# Mutating an antibody Fv against a WXG100 protein

The target is a WXG100 family type VII secretion target from Verrucomicrobiota: MSLAGQRSRIVGLTRELASHWERTRESWRDAQAQEFERKYLEEIHSGVSAAIAAMDQIDKQISKLRNDCG

Starting heavy (HC) and light (LC) chains, each numbered sequentially: VH: EVQLQESGPSLVKPSQTLSLTCSVTGDSITSAYWNWIRKFPGNKLEYMGYINYRGGTAYNPSLESRISITRDTSKNQYYLQLNSVTTEDTATYFCARLPPFSPDMYWGQGTTLTVSS VL: QAVVTQESALTTSPGETVTLTCRSSTGTVASKYFANWVQEKPDHLFTGLIGGDGIREPGVPARFSGSLIGDKAALTITGAQTEDEAIYFCALERFGRFVFGGGTKLTVL

Predicted structure:
Amino acid sequence: MSLAGQRSRIVGLTRELASHWERTRESWRDAQAQEFERKYLEEIHSGVSAAIAAMDQIDKQISKLRNDCG
Amino acid sequence: EVQLQESGPSLVKPSQTLSLTCSVTGDSITSAYWNWIRKFPGNKLEYMGYINYRGGTAYNPSLESRISITRDTSKNQYYLQLNSVTTEDTATYFCARLPPFSPDMYWGQGTTLTVSS
Amino acid sequence: QAVVTQESALTTSPGETVTLTCRSSTGTVASKYFANWVQEKPDHLFTGLIGGDGIREPGVPARFSGSLIGDKAALTITGAQTEDEAIYFCALERFGRFVFGGGTKLTVL
């Protein structure tokens, strides 16, 4: 499976997590819910964003190598 | 091929409720995230909110007190309501689809709505 | 609440490479947001170019590429063409919500 395919999948999963959290927030809105979002969910999104950037750099390096070795 | 088409009135008076319809063909509204976006005079875009495949909604916090997004799965349509409009709500309104596991995003052609007395 | 900043206008010529940038007031783009790029042509014709995963949308010409460089997202058009004259918006996506930039008007002369 390509790194591009993996990027699409983890973006999609992150969006589904956001959707599930919105549903949960309809019935869980106290300070503990706010702390959970800030501490865990926001950090997951940030980790995924950093991973997307790293995968993009790897793909670019691979593409450059293929062109140079061509 | 997925197609989205906005429809509704082109003029609404201040303090009234703006109501728009998005008609969807080529996909079921129970299979994706369905969004509303508006473009103001001066070319500024604002994301308004979505309704997802289960009917759950999420809204831009700046609009949350006035906005409602609903759907009718039998008509394959979803709707925007914005209450208590002012002239600042004058914009071109777009519906758009974002699928869960695909980068594809499809936009409607937009409908211009003017808020004027 | 993020403010997303883009160049207001850029001019290029057919065949040249041009890069449009997108920054967030809340920090680095690469480690915080999924960056999406859309093109607007007359009359209100919006076309997705680059998705949040950095991949070109189906049917988008290969001359368009997206990248994340430090504190910004970038859209590069390698070998610009006259039909690329348009307004380009970035949309920074975080946890299922989008914040749009002000748009860059690209002129190709």

All structures and binding effects here are computed predictions, not laboratory measurements.

## Trial 1: glutamine in place of HC Arg54, lysine in place of HC Ala58

Q: What does relocating a positive charge within CDR-H2 do?

A: Computed binding goes down, so the starting design remains the reference. HC Lys58 forms a salt bridge with target Glu22, but HC Gln54 loses arginine's packing against target Arg23. The pose shifts and LC contacts rearrange; neither mutation can be blamed alone.

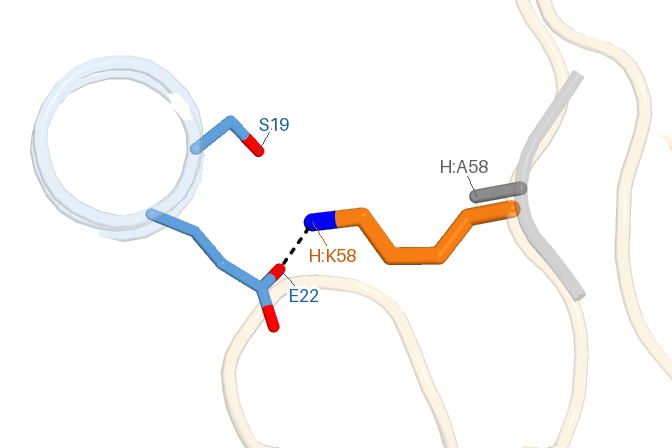
Lysine (orange) in place of HC Ala58 (gray, overlaid on the new pose), with target Ser19 and Glu22 (blue). Only one of the repeated predictions is pictured each time, with dashes for its possible hydrogen bonds; the discussion ignores those that don't recur across predictions.

## Trial 2: leucine in place of HC Arg54

Q: How does a hydrophobic residue fare here?

A: Predicted binding is reduced, and no reliable pose emerges. Arginine's packing against target Arg23 may be worth more than their like charges cost.

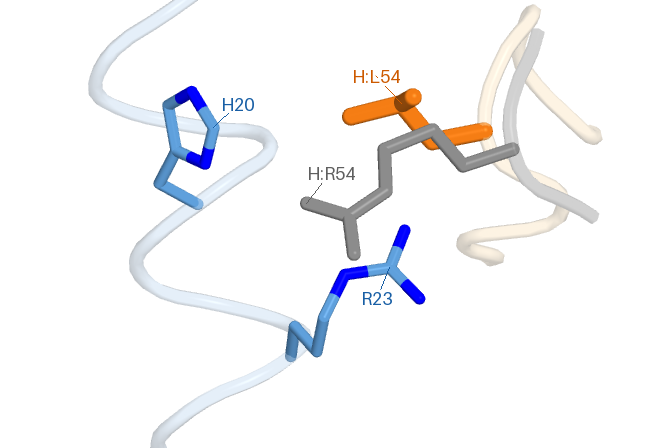
Leucine in place of HC Arg54, with target His20 and Arg23.

## Trial 3: glutamine in place of LC Asp53, valine in place of LC Ile55

Q: What follows from these two CDR-L2 mutations?

A: Computed binding drops sharply. In the reference, LC Asp53 hydrogen-bonds to target Ser8 and, through its backbone, Arg7, while LC Ile55 rests on target Ala4. The variant cannot be placed confidently, so which contacts survive is unknown.

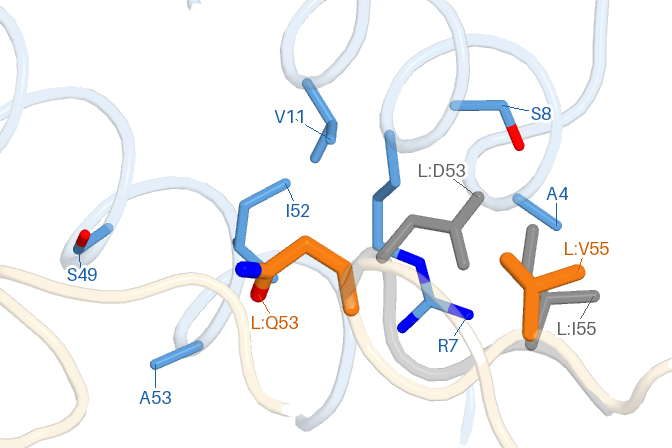
LC Gln53 and Val55 overlaid on the reference pose, with target Ala4, Arg7 and Ser8.

## Trial 4: tyrosine in place of LC Phe34, glutamate in place of LC Gly54

Q: What if CDR-L1 gains a hydroxyl and CDR-L2 an acid?

A: This is expected to be a much weaker binder, with no dependable pose. LC Phe34 nestles among target Val11, Thr14, His45, Val48 and Ser49, and LC Gly54 grazes target Arg7. Either enlargement might cause crowding.

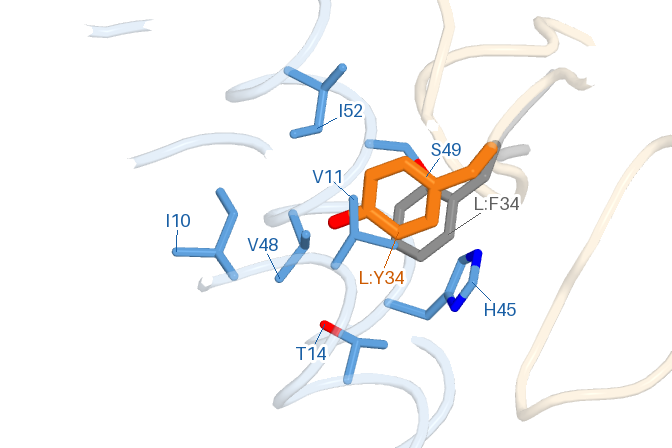
Tyrosine in place of LC Phe34 on the reference pose, with target Val11, Thr14 and Val48.

## Trial 5: tyrosine in place of LC Asp53

Q: How does an aromatic ring do in CDR-L2?

A: Predicted binding is greatly reduced, and the pose is uncertain. The spot beside target Arg7, Ser8 and Val11 probably suits a short hydrogen-bond acceptor better.

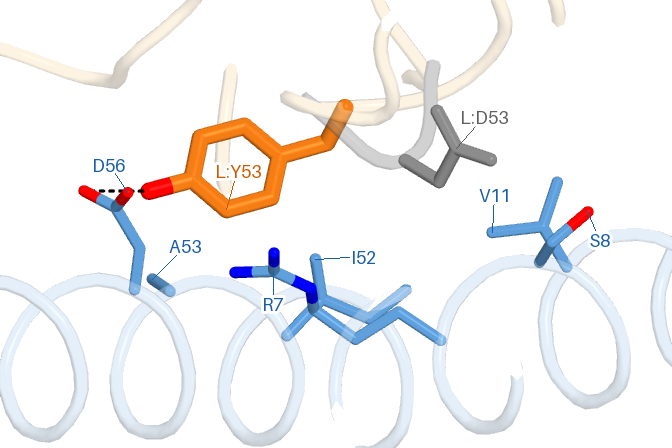
Tyrosine in place of LC Asp53, with target Arg7, Ser8 and Val11.

## Trial 6: leucine in place of LC Phe95

Q: What happens when CDR-L3 trades a ring for a branched chain?

A: Computed binding goes up, making this the reference. Phenylalanine lay against target Leu17, Ala18, Trp21 and Leu41. Leucine meets target Glu37, Leu41, Glu42 and His45, keeping the backbone hydrogen bond to His45. Its smaller shape may fit that helix better.

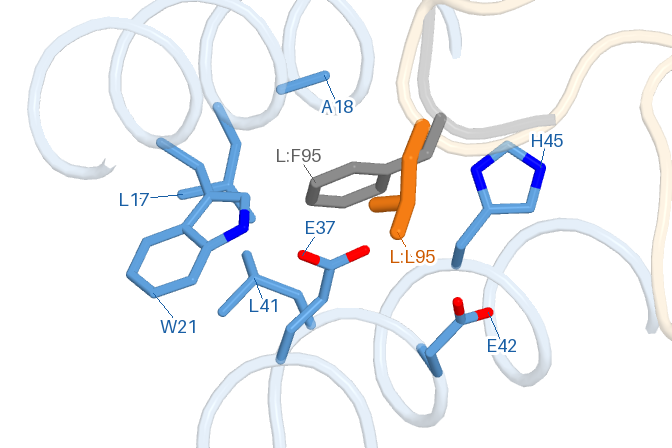
Leucine in place of LC Phe95, with target Trp21, Leu41 and His45.

## Trial 7: valine in place of HC Tyr33

Q: What does a similar trade do in CDR-H1?

A: A weaker binder is expected. In the reference, tyrosine only brushes target Arg15 and Glu16, and valine makes no lasting contact. With new contacts appearing elsewhere, so small a loss hardly explains the result.

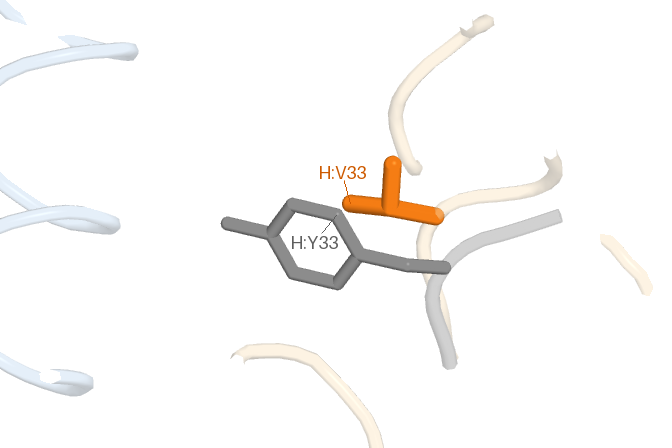
Valine in place of HC Tyr33, with the old binder overlaid on the new pose.

## Trial 8: phenylalanine in place of LC Asp53

Q: How does a ring without a hydroxyl fare here?

A: Predicted binding is reduced. Phenylalanine lies against target Arg7 and Ile52 but forfeits the hydrogen bonds to Arg7 and Ser8. LC Gly66 also loses its backbone bond to target Lys60. Hydrophobic contact apparently cannot repay these losses.

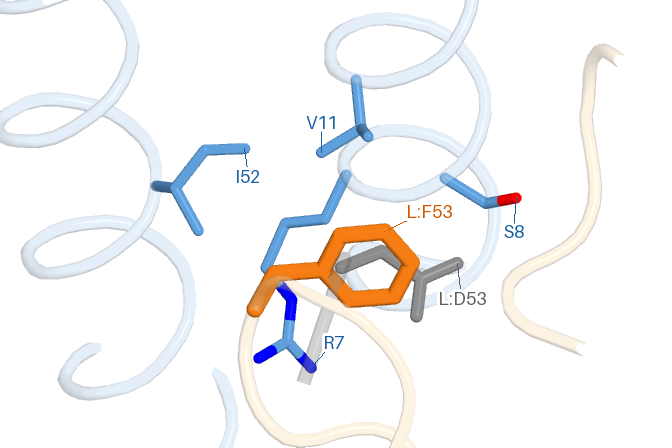
Phenylalanine in place of LC Asp53, with target Arg7, Ser8 and Ile52.

## Trial 9: aspartate in place of LC Gly52, asparagine in place of LC Leu95

Q: What comes of making CDR-L2 and CDR-L3 more polar?

A: Computed binding falls steeply, leaving no trustworthy pose. LC Gly52 sat near hydrophobic target Val11 and Ile52, and LC Leu95 against target Leu41. Burying a polar group could be costly at either site.

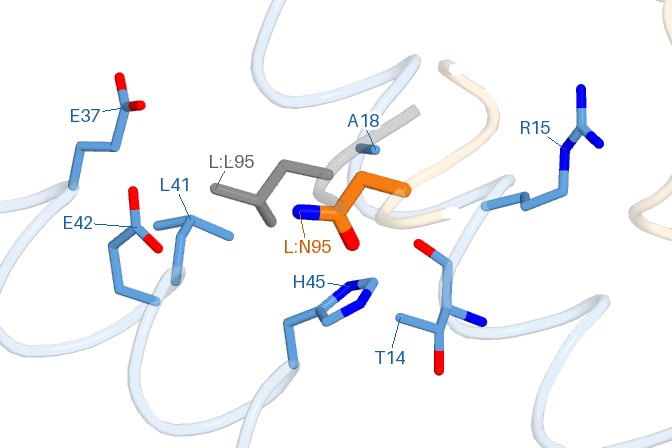
Asparagine in place of LC Leu95 on the reference pose, with target Leu41 and His45.

## Trial 10: tyrosine in place of HC Arg54, methionine in place of LC Asp53

Q: What if each chain gives up a charge?

A: The variant is expected to be a far weaker binder. HC Tyr54 gains hydrogen bonds to target Ser19 and His20, while LC Met53 touches target Ile52 and loses the bonds to Arg7 and Ser8. The resemblance to trial 8 points toward methionine, though it is not tested alone.

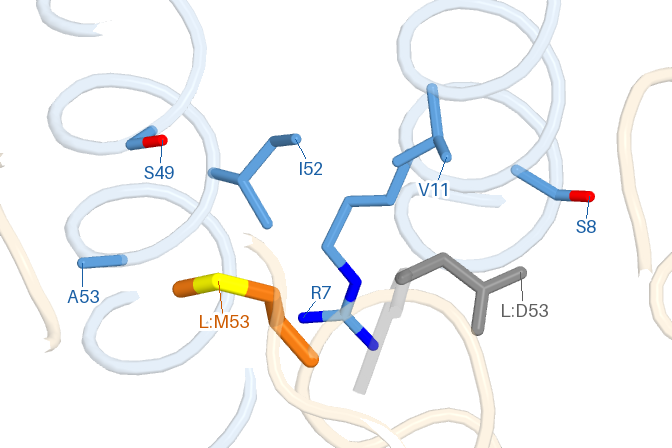
Methionine in place of LC Asp53, with target Arg7, Ser8 and Ile52.

## Trial 11: arginine in place of LC Lys32, leucine in place of LC Gly96

Q: How do larger residues in CDR-L1 and CDR-L3 fare?

A: Predicted binding is improved, and both mutations join the reference. LC Leu96 covers target Arg15, Ala18 and Ser19, where glycine scarcely reached Ala18. LC Arg32 loses a backbone hydrogen bond to target His45. The added packing is a plausible cause, but the two effects are not separated.

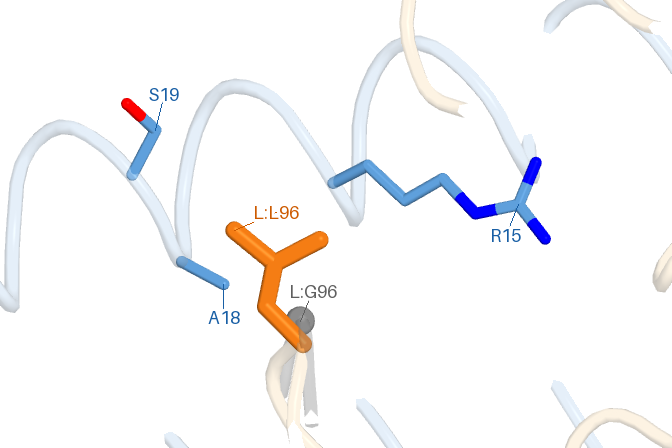
Leucine in place of LC Gly96, with target Arg15, Ala18 and Ser19.

## Trial 12: aspartate in place of LC Phe34

Q: What does a small acid do at this CDR-L1 position?

A: Computed binding goes far down, and no convincing pose is found. Aspartate likely sacrifices the ring's broad packing while putting a charge beside hydrophobic target Val11 and Val48.

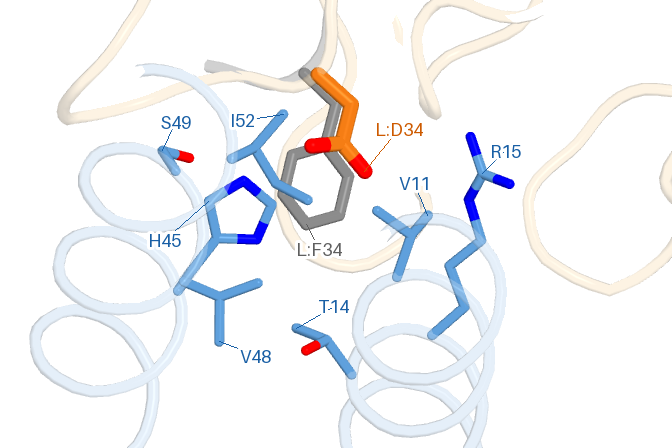
Aspartate in place of LC Phe34 on the reference pose, with target Val11 and Val48.

## Trial 13: asparagine in place of LC Ile55, leucine in place of LC Arg94

Q: What if CDR-L2 becomes more polar and CDR-L3 less so?

A: This is expected to be a stronger binder and becomes the reference. LC Asn55 adds hydrogen bonds to target Arg7 and the Ala4 backbone. LC Leu94 rests on target Glu42 and His45, giving up arginine's bonds to Glu42 and Ser46. LC Arg32 takes over the Glu42 salt bridge, and the LC Val29 and Ala30 backbones bond to target Ser49. Either mutation could drive the gain.

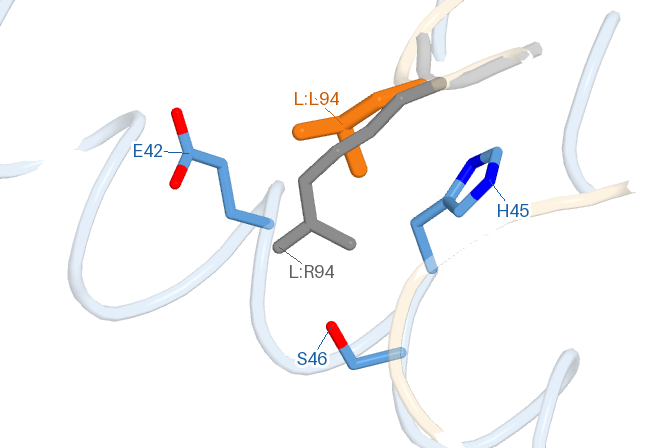
Leucine in place of LC Arg94, with target Glu42, His45 and Ser46.

## Trial 14: tyrosine in place of LC Phe34, serine in place of LC Leu94

Q: What do hydroxyls in CDR-L1 and CDR-L3 bring?

A: Predicted binding is sharply reduced. LC Tyr34 keeps most of the ring's packing and hydrogen-bonds to target Thr14, but LC Ser94 merely skims target His45. CDR-L1 loses its salt bridge to target Glu42 and some backbone bonds to Ser49. Both mutations may contribute.

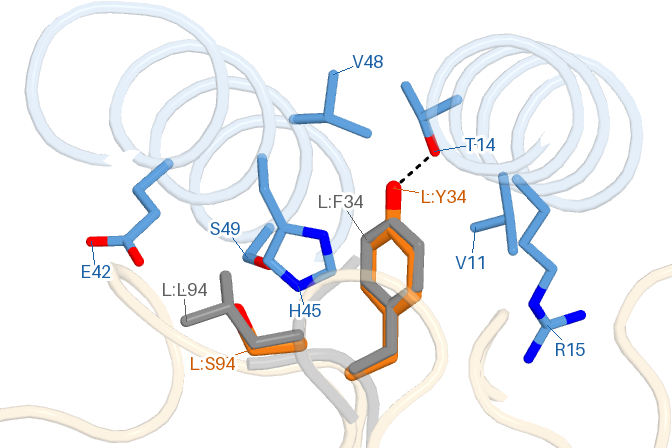
LC Tyr34 and Ser94, with target Thr14, Glu42 and His45.

## Trial 15: tyrosine in place of HC Arg54

Q: What does this CDR-H2 mutation do alone?

A: Predicted binding is essentially unchanged, and the reference stays. Tyrosine preserves packing against target Arg23 without the charge repulsion, suggesting that reach matters more than charge here.

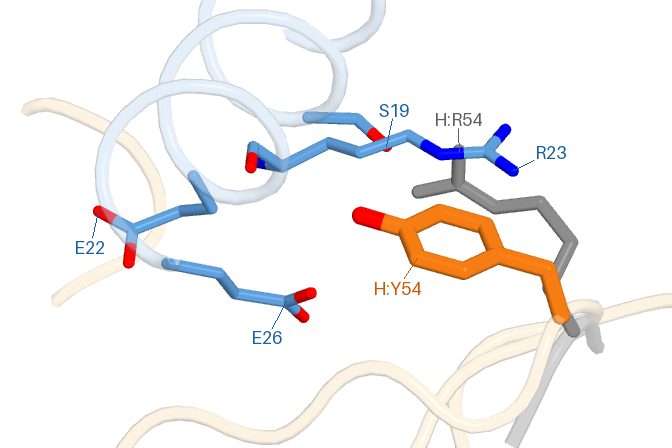
Tyrosine in place of HC Arg54, with target Glu22 and Arg23.

## Trial 16: tyrosine in place of HC Arg54, serine in place of HC Ala58

Q: And with a serine nearby?

A: Computed binding stays about level, so neither mutation is kept. HC Tyr54 again lies against target Arg23, while HC Ser58, like alanine, hardly reaches target Glu22.

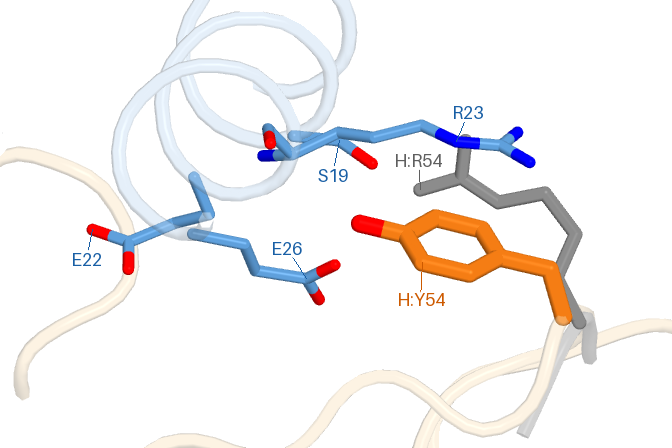
Tyrosine in place of HC Arg54, with target Ser19, Arg23 and Glu26.

## The final design

The best design, from trial 13, carries LC Arg32, Asn55, Leu94, Leu95 and Leu96 and is expected to be a far stronger binder than the start: VH: EVQLQESGPSLVKPSQTLSLTCSVTGDSITSAYWNWIRKFPGNKLEYMGYINYRGGTAYNPSLESRISITRDTSKNQYYLQLNSVTTEDTATYFCARLPPFSPDMYWGQGTTLTVSS VL: QAVVTQESALTTSPGETVTLTCRSSTGTVASRYFANWVQEKPDHLFTGLIGGDGNREPGVPARFSGSLIGDKAALTITGAQTEDEAIYFCALELLLRFVFGGGTKLTVL

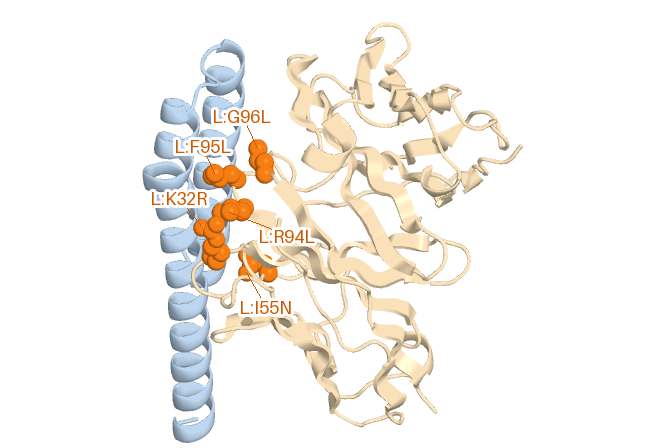
The final complex, with the target pale blue, the binder pale orange and mutated side chains as orange spheres.

## What this target wants

The predictions favor an interface carried mainly by the LC against the target's helices. They favor phenylalanine at LC 34 beside target Val11 and Val48, and short hydrogen-bonding residues, LC Asp53 and Asn55, facing target Ala4, Arg7 and Ser8. Leucines at LC 94 to 96 supply packing, though only Leu95 was tested alone. Salt bridges link LC Arg32, Glu93 and Arg97 to target Glu42, Arg15 and Glu22, respectively.

On the HC, the predictions favor keeping Tyr33, with arginine or tyrosine at position 54. They disfavor larger residues at LC 53 and an acid at LC 34. From paired mutations only, they also caution against tyrosine at LC 34, acids at LC 52 or 54, and small polar residues at LC 94 or 95.